# A nanobody against a bacterial PTS EIIA domain

The surface this nanobody covers combines an exposed loop, rich in polar side chains, with the largely nonpolar face of a nearby helix. It belongs to a bacterial PTS EIIA type-2 domain-containing protein. All structures and outcomes here come from computer prediction, and real binding may differ.

Target sequence: MNARLSTLLAPELVTLYLRATTHEAALREAAEPLRTHPDVGGFEPFFEQVIERERLDSTYLGNSVALPHARTAHVKRVVLAVGRSAEGLHFENCEEPVHLLFVLGTPPSSPGDYLRVVSTLCKILASAENRAALLMAASAEAFIAAIAKAEEMLFPAGKN

Starting nanobody (VHH, 114 residues): DVQLQESGGGLVQAGGSLRLSCAASGSSLSSRMTGWWRQAPGKEREFVARIFNEIYSVLADSVKGRFTISIDSAENTLALQMNRLKPEDTAVYYCFAVDDTKYWGQGTQVTVSS

Modelled complex:
Amino acid sequence: MNARLSTLLAPELVTLYLRATTHEAALREAAEPLRTHPDVGGFEPFFEQVIERERLDSTYLGNSVALPHARTAHVKRVVLAVGRSAEGLHFENCEEPVHLLFVLGTPPSSPGDYLRVVSTLCKILASAENRAALLMAASAEAFIAAIAKAEEMLFPAGKN
Amino acid sequence: DVQLQESGGGLVQAGGSLRLSCAASGSSLSSRMTGWWRQAPGKEREFVARIFNEIYSVLADSVKGRFTISIDSAENTLALQMNRLKPEDTAVYYCFAVDDTKYWGQGTQVTVSS
Repeated sequence: MNARLSTLLAPELVTLYLRATTHEAALREAAEPLRTHPDVGGFEPFFEQVIERERLDSTYLGNSVALPHARTAHVKRVVLAVGRSAEGLHFENCEEPVHLLFVLGTPPSSPGDYLRVVSTLCKILASAENRAALLMAASAEAFIAAIAKAEEMLFPAGKN
Repeated sequence: DVQLQESGGGLVQAGGSLRLSCAASGSSLSSRMTGWWRQAPGKEREFVARIFNEIYSVLADSVKGRFTISIDSAENTLALQMNRLKPEDTAVYYCFAVDDTKYWGQGTQVTVSS
């Protein structure tokens, strides 16, 4: 599991209280911690590609969760940042509010890592219990711990 | 690159059902966000449904409870099951797939008579 979600995150990559109220401003706010990430060689061109991808078609997955992302040479390894909105955000062609943004960057040389990260995220977020834990997390550390616990349940000892 | 071809459109009475199909070649649909948009005469194209990873689907509110979207990974085809059709569902239906580019099919006409 080269691209476990919990190892891609650190507290500074989790923004629990997004203040922006518009779709693209919230995406920038959620992605902003990646500006100084060592694996992000060019944040502005990376973010531009995230926006361009979102404009092609929404990355809303349902259940108040979206996966804004870009495959780009401007990241050297898979990177992940998270934004949470208490009030919810309105994506185009989505009448339900989005409360969780998982902003993902993947290098073109690692398409398998994208698929693994997305598959793991989809499995975690299919559970209402897991979504509730993420929405109720009181700190970035608690948020990351909830991700790690959910991953452990997917890959219990002796079942890797 | 992905090539998409819709089929299954036609004329149906209100209350009836149709199943649209979208055959894909060039790449797997299950690794992409894929779905359906529609365009009624004189209107802008509107979102109908999207599916990802065979698990996550989103339907427009106007079709929830009536339409179902699915992928057959073995046949690499996308399906839209449309039940309890209404005249306002009359449109050209386009399948799409998205990665760093958005690919469209050529469309299939659905006409619902009252």

Residues are numbered sequentially along each chain, without an antibody numbering scheme. Every swap is in the binder, and each variant is built on and compared with the running best, initially the starting nanobody.

## The loop around target D57

R50K+V98S is a predicted loss for binding. In the starting design, binder R50 in CDR2 forms a salt bridge with target D57, rests against S58 and hydrogen-bonds to the backbone of Y60. Binder V98 in CDR3 lies against target R53 and L56. Lysine keeps the charge but lacks arginine's broad hydrogen-bonding group, while serine gives up nonpolar surface. The variant has no reliable docked structure, and either swap could be responsible.

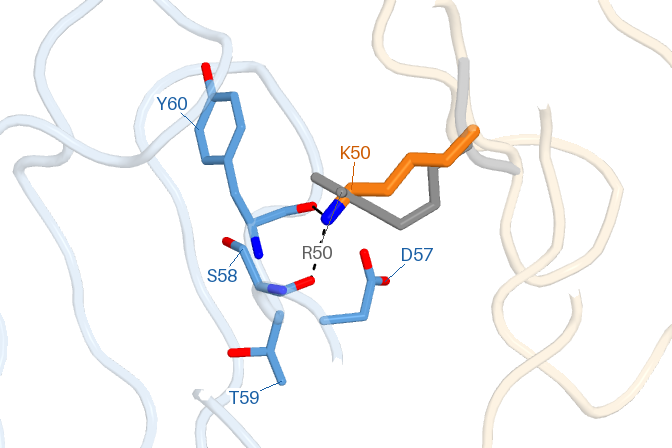
R50K beside target D57, S58, T59 and Y60, with the old side chain gray, the new one orange and target residues blue. In every panel, a dashed line is a polar contact in that particular model; some don't hold up in repeat predictions, and the text doesn't count them.

With R50P+Y56T, predicted affinity falls far below the running best. Proline cannot supply R50's salt bridge or hydrogen bond. Threonine is much shorter than Y56 in CDR2, which covers target L61, C122, L125 and A126 and hydrogen-bonds to the backbone of C122 and A126. No clear binding position emerges, and the two effects cannot be separated.

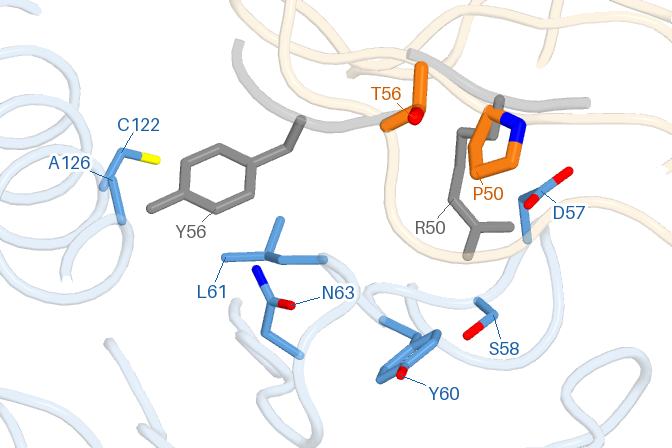
R50P+Y56T laid onto the earlier design's pose, near target D57, Y60, L61, C122 and A126.

V98I is expected to weaken binding. Isoleucine adds just one carbon to the valine that meets target R53 and L56, yet the complex can no longer be placed with confidence. This suggests that the site has little spare room.

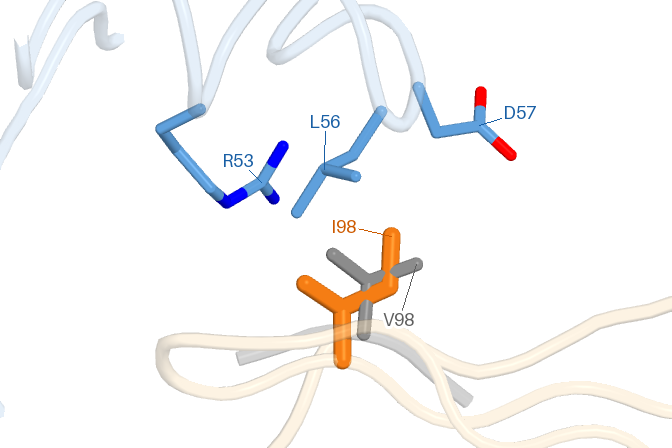
V98I with target R53, L56 and D57.

D99Q is binding-neutral in the model and is not carried forward. This CDR3 residue hydrogen-bonds to target R53 through its backbone, both before and after the swap. A main-chain contact can survive a change of side chain, which probably explains the tolerance.

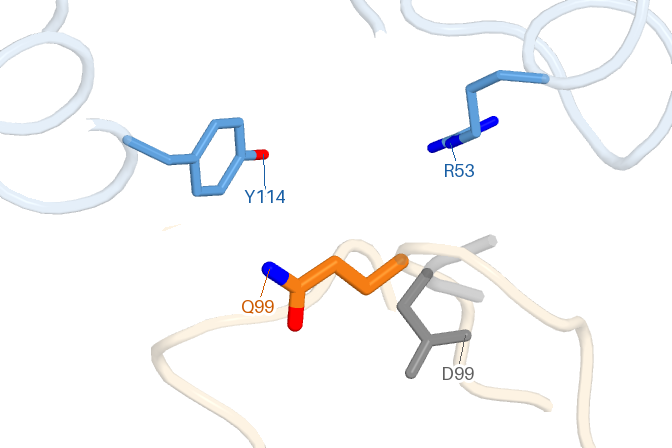
D99Q with target R53 and Y114.

For R50F+D100P, computed affinity is greatly diminished. Phenylalanine cannot replace R50's polar bonds to target D57 and Y60, and proline removes the salt bridge from D100 in CDR3 to target R71. The docking is uncertain, and the cost may come from either missing charge or from proline constraining the loop.

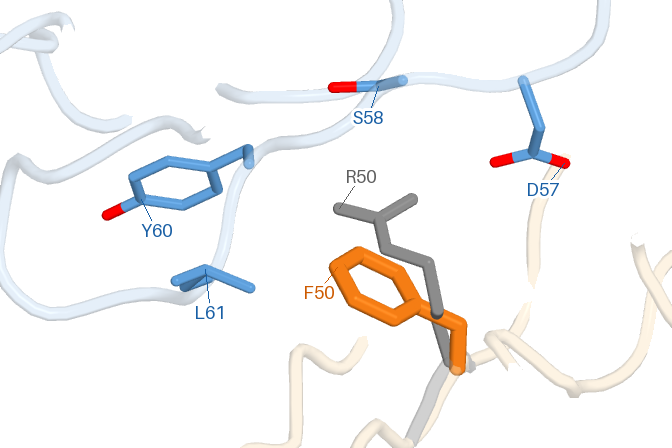
R50F from the R50F+D100P variant, laid onto the earlier design's pose near target D57, S58, Y60 and L61.

What M33P does to predicted binding is weaken it. M33 in CDR1 sits against target T59, and with proline there the model finds no dependable arrangement. Proline has less reach and restricts the backbone, either of which could matter. The starting design remains the running best.

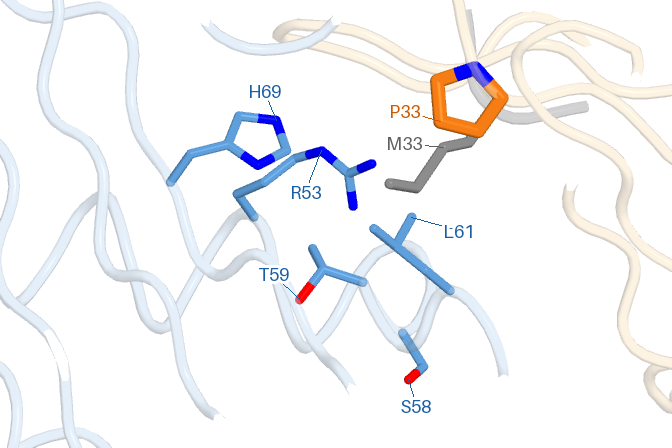
M33P with target R53, S58, T59, L61 and H69.

## The helix face at target C122

Y56M is a large predicted gain for binding and becomes the running best. Methionine keeps tyrosine's contacts with target L61, C122, L125 and A126 but gives up the hydrogen bonds to the helix backbone. Nearby, binder F52 now reaches target L67, binder N53 meets S119 and binder I55 meets C122, while framework W37 loses its hydrogen bond to target D57. A flexible, nonpolar side chain plausibly lets CDR2 settle more closely onto the helix, outweighing the lost bonds.

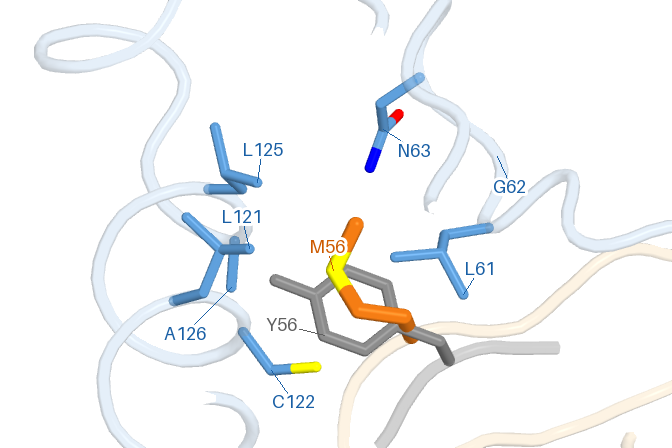
Y56M with target L61, C122, L125 and A126.

## The patch between target R53 and H69

V98Y leaves predicted affinity far below that of the running best, in which binder V98 touches target R53, L56 and D57. With tyrosine, no convincing complex forms in the model. A bulky ring is probably hard to fit where even isoleucine is unfavorable.

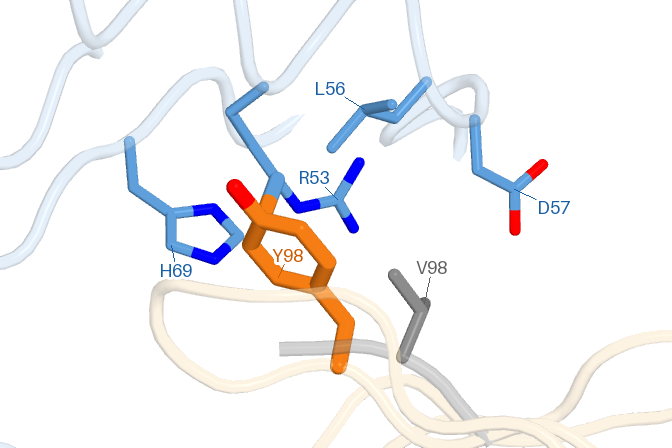
V98Y with target R53, L56, D57 and H69.

M33F is expected to strengthen binding, and it joins Y56M in the running best. Binder M33 by now touches target T59 and L61. Phenylalanine keeps both and extends to L67 and H69, so its broad, nonpolar ring appears to fill this patch more completely.

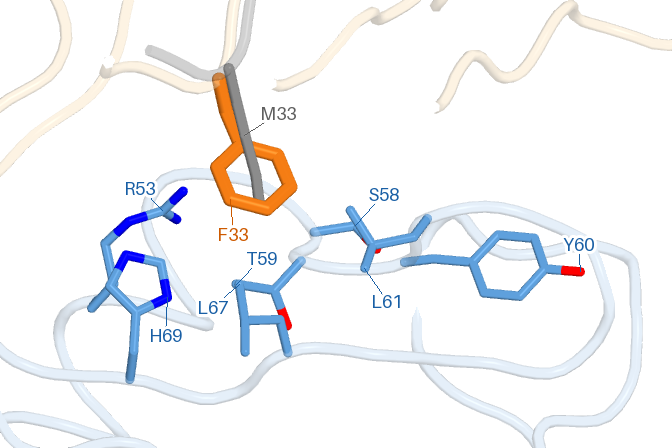
M33F with target T59, L61, L67 and H69.

V98L is a loss for modelled binding. Leucine touches the same target residues as valine, R53, L56 and D57, but binder N53 loses its contact with target S119. The longer side chain may nudge the nanobody away from the helix. Isoleucine, tyrosine and leucine all fare worse than valine here, consistent with a limit on size.

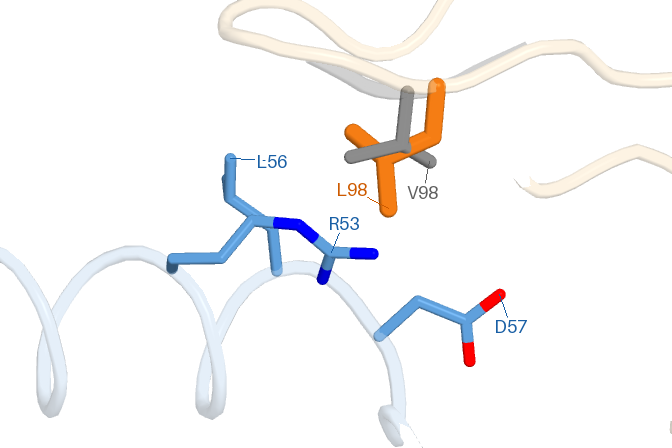
V98L with target R53, L56 and D57.

With F33V+T101I, predicted affinity drops sharply. Valine gives up the ring's contacts with target T59, L61, L67 and H69 and only grazes R53 and S58. Binder position 101 in CDR3 just brushes target L56 with either side chain, and binder N53 picks up target V118. The vacated patch is the likelier cause, although the paired swaps leave that unproven.

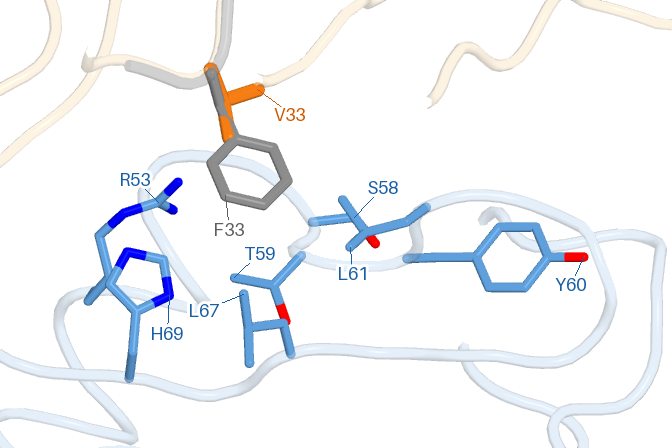
F33V from the F33V+T101I variant, with target R53, S58, T59, L61, L67 and H69.

F33T weakens binding in the prediction. Threonine hydrogen-bonds to target R53, and binder N53 again reaches target V118, but the ring's packing is gone. The new contacts seem too little to compensate for that nonpolar coverage, and F33 stays.

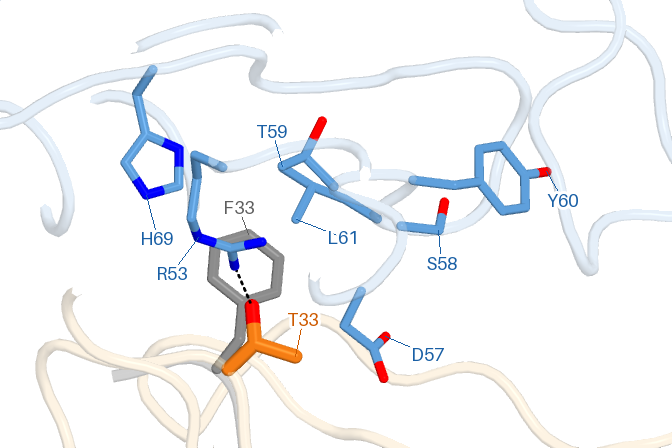
F33T with target R53, T59, L61 and H69.

## Target L61 and the adjoining helix

N53M+S57R is a predicted gain for binding, and both CDR2 swaps enter the running best. Binder N53 touches target S119 and C122, and methionine adds V118, a natural partner for a nonpolar side chain. Binder position 57 hardly meets target L61 as either serine or arginine, and binder I55 loses its contact with C122. The contacts point toward methionine, but neither swap is tested alone.

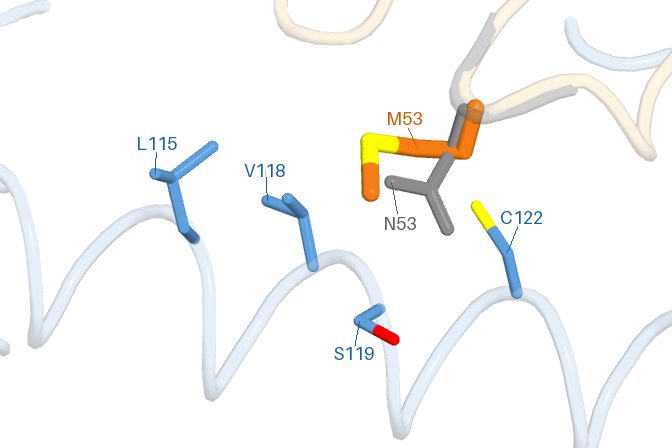
N53M from the N53M+S57R variant, with target L115, V118, S119 and C122.

Under F52D, expected affinity is severely reduced. F52 in CDR2 nestles among target L61, L67, V118 and C122, and the aspartate variant yields no trustworthy binding geometry. Burying a charge among these nonpolar residues would be costly, since it must shed water without finding a partner.

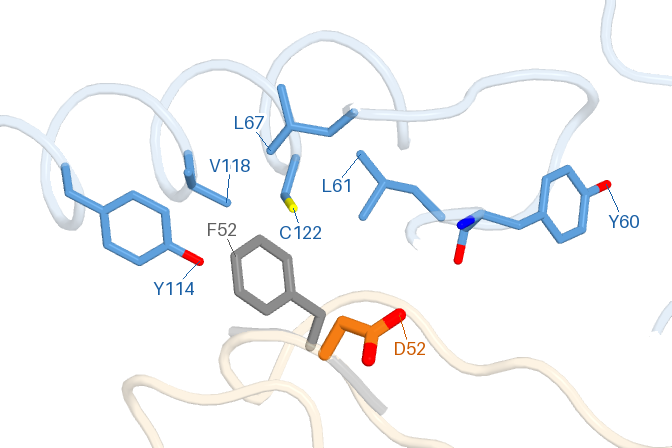
F52D with target L61, L67, V118 and C122.

F33H+D100S is predicted to weaken binding greatly. Binder F33 now touches target T59, L61 and H69, whereas the smaller, more polar histidine keeps only T59. Serine at position 100 loses the salt bridge to target R71 and merely skims L56. Both swaps remove interactions, so neither can take the blame alone.

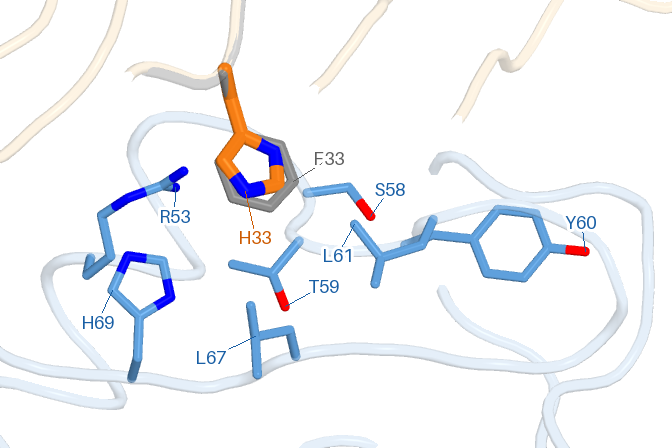
F33H from the F33H+D100S variant, with target T59, L61 and H69.

F52V is roughly neutral for predicted binding and is not adopted. Valine keeps only target L61 from phenylalanine's contacts, but binder I55 moves against target C122 and K123, which may compensate. Set beside F52D, this suggests that nonpolar character matters more than ring size at this position.

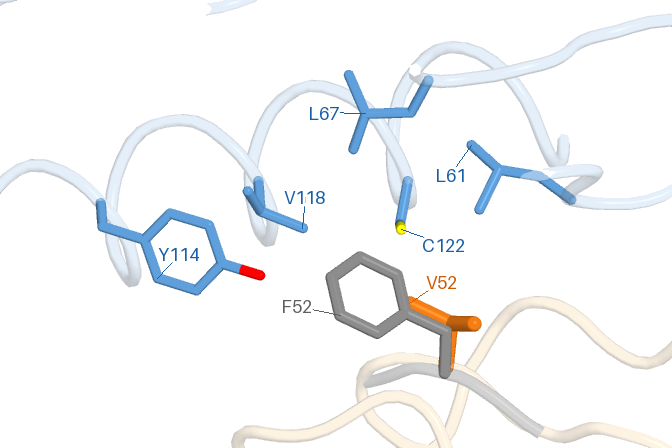
F52V with target L61, L67, V118 and C122.

## The complete interface

The best design overall carries M33F+N53M+Y56M+S57R. It is predicted to bind far better than the starting nanobody, and its interface is modelled with confidence.

Final sequence: DVQLQESGGGLVQAGGSLRLSCAASGSSLSSRFTGWWRQAPGKEREFVARIFMEIMRVLADSVKGRFTISIDSAENTLALQMNRLKPEDTAVYYCFAVDDTKYWGQGTQVTVSS

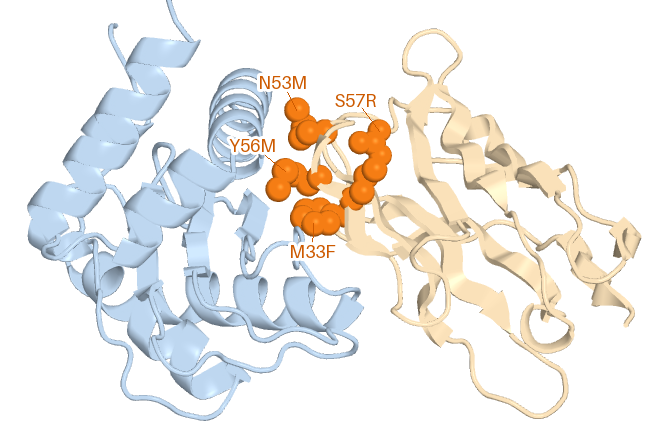
The final complex, with the target pale blue, the binder pale orange and side chains that differ from the start shown as orange spheres.

The predictions favor nonpolar coverage of target L61 and the helix face from V118 to A126. Methionine suits binder position 56, and methionine at 53 is favored in combination with R57. Position 52 accepts phenylalanine or valine. Position 33 does best with phenylalanine, spanning target T59, L61 and H69, while position 98 prefers a compact valine against target R53, L56 and D57.

Charged contacts flank this packing. Binder R50 and K102 pair with target D57, binder D100 with target R71, and framework K64 with target E96. Every variant that replaces R50 or D100 fares worse, though always alongside another swap, so keeping them is prudent even if their individual worth is unknown. Position 99 binds through its backbone and tolerates glutamine. The changes to avoid, according to the predictions, are aspartate at binder position 52, proline or small and polar side chains at 33, and anything bulkier than valine at 98.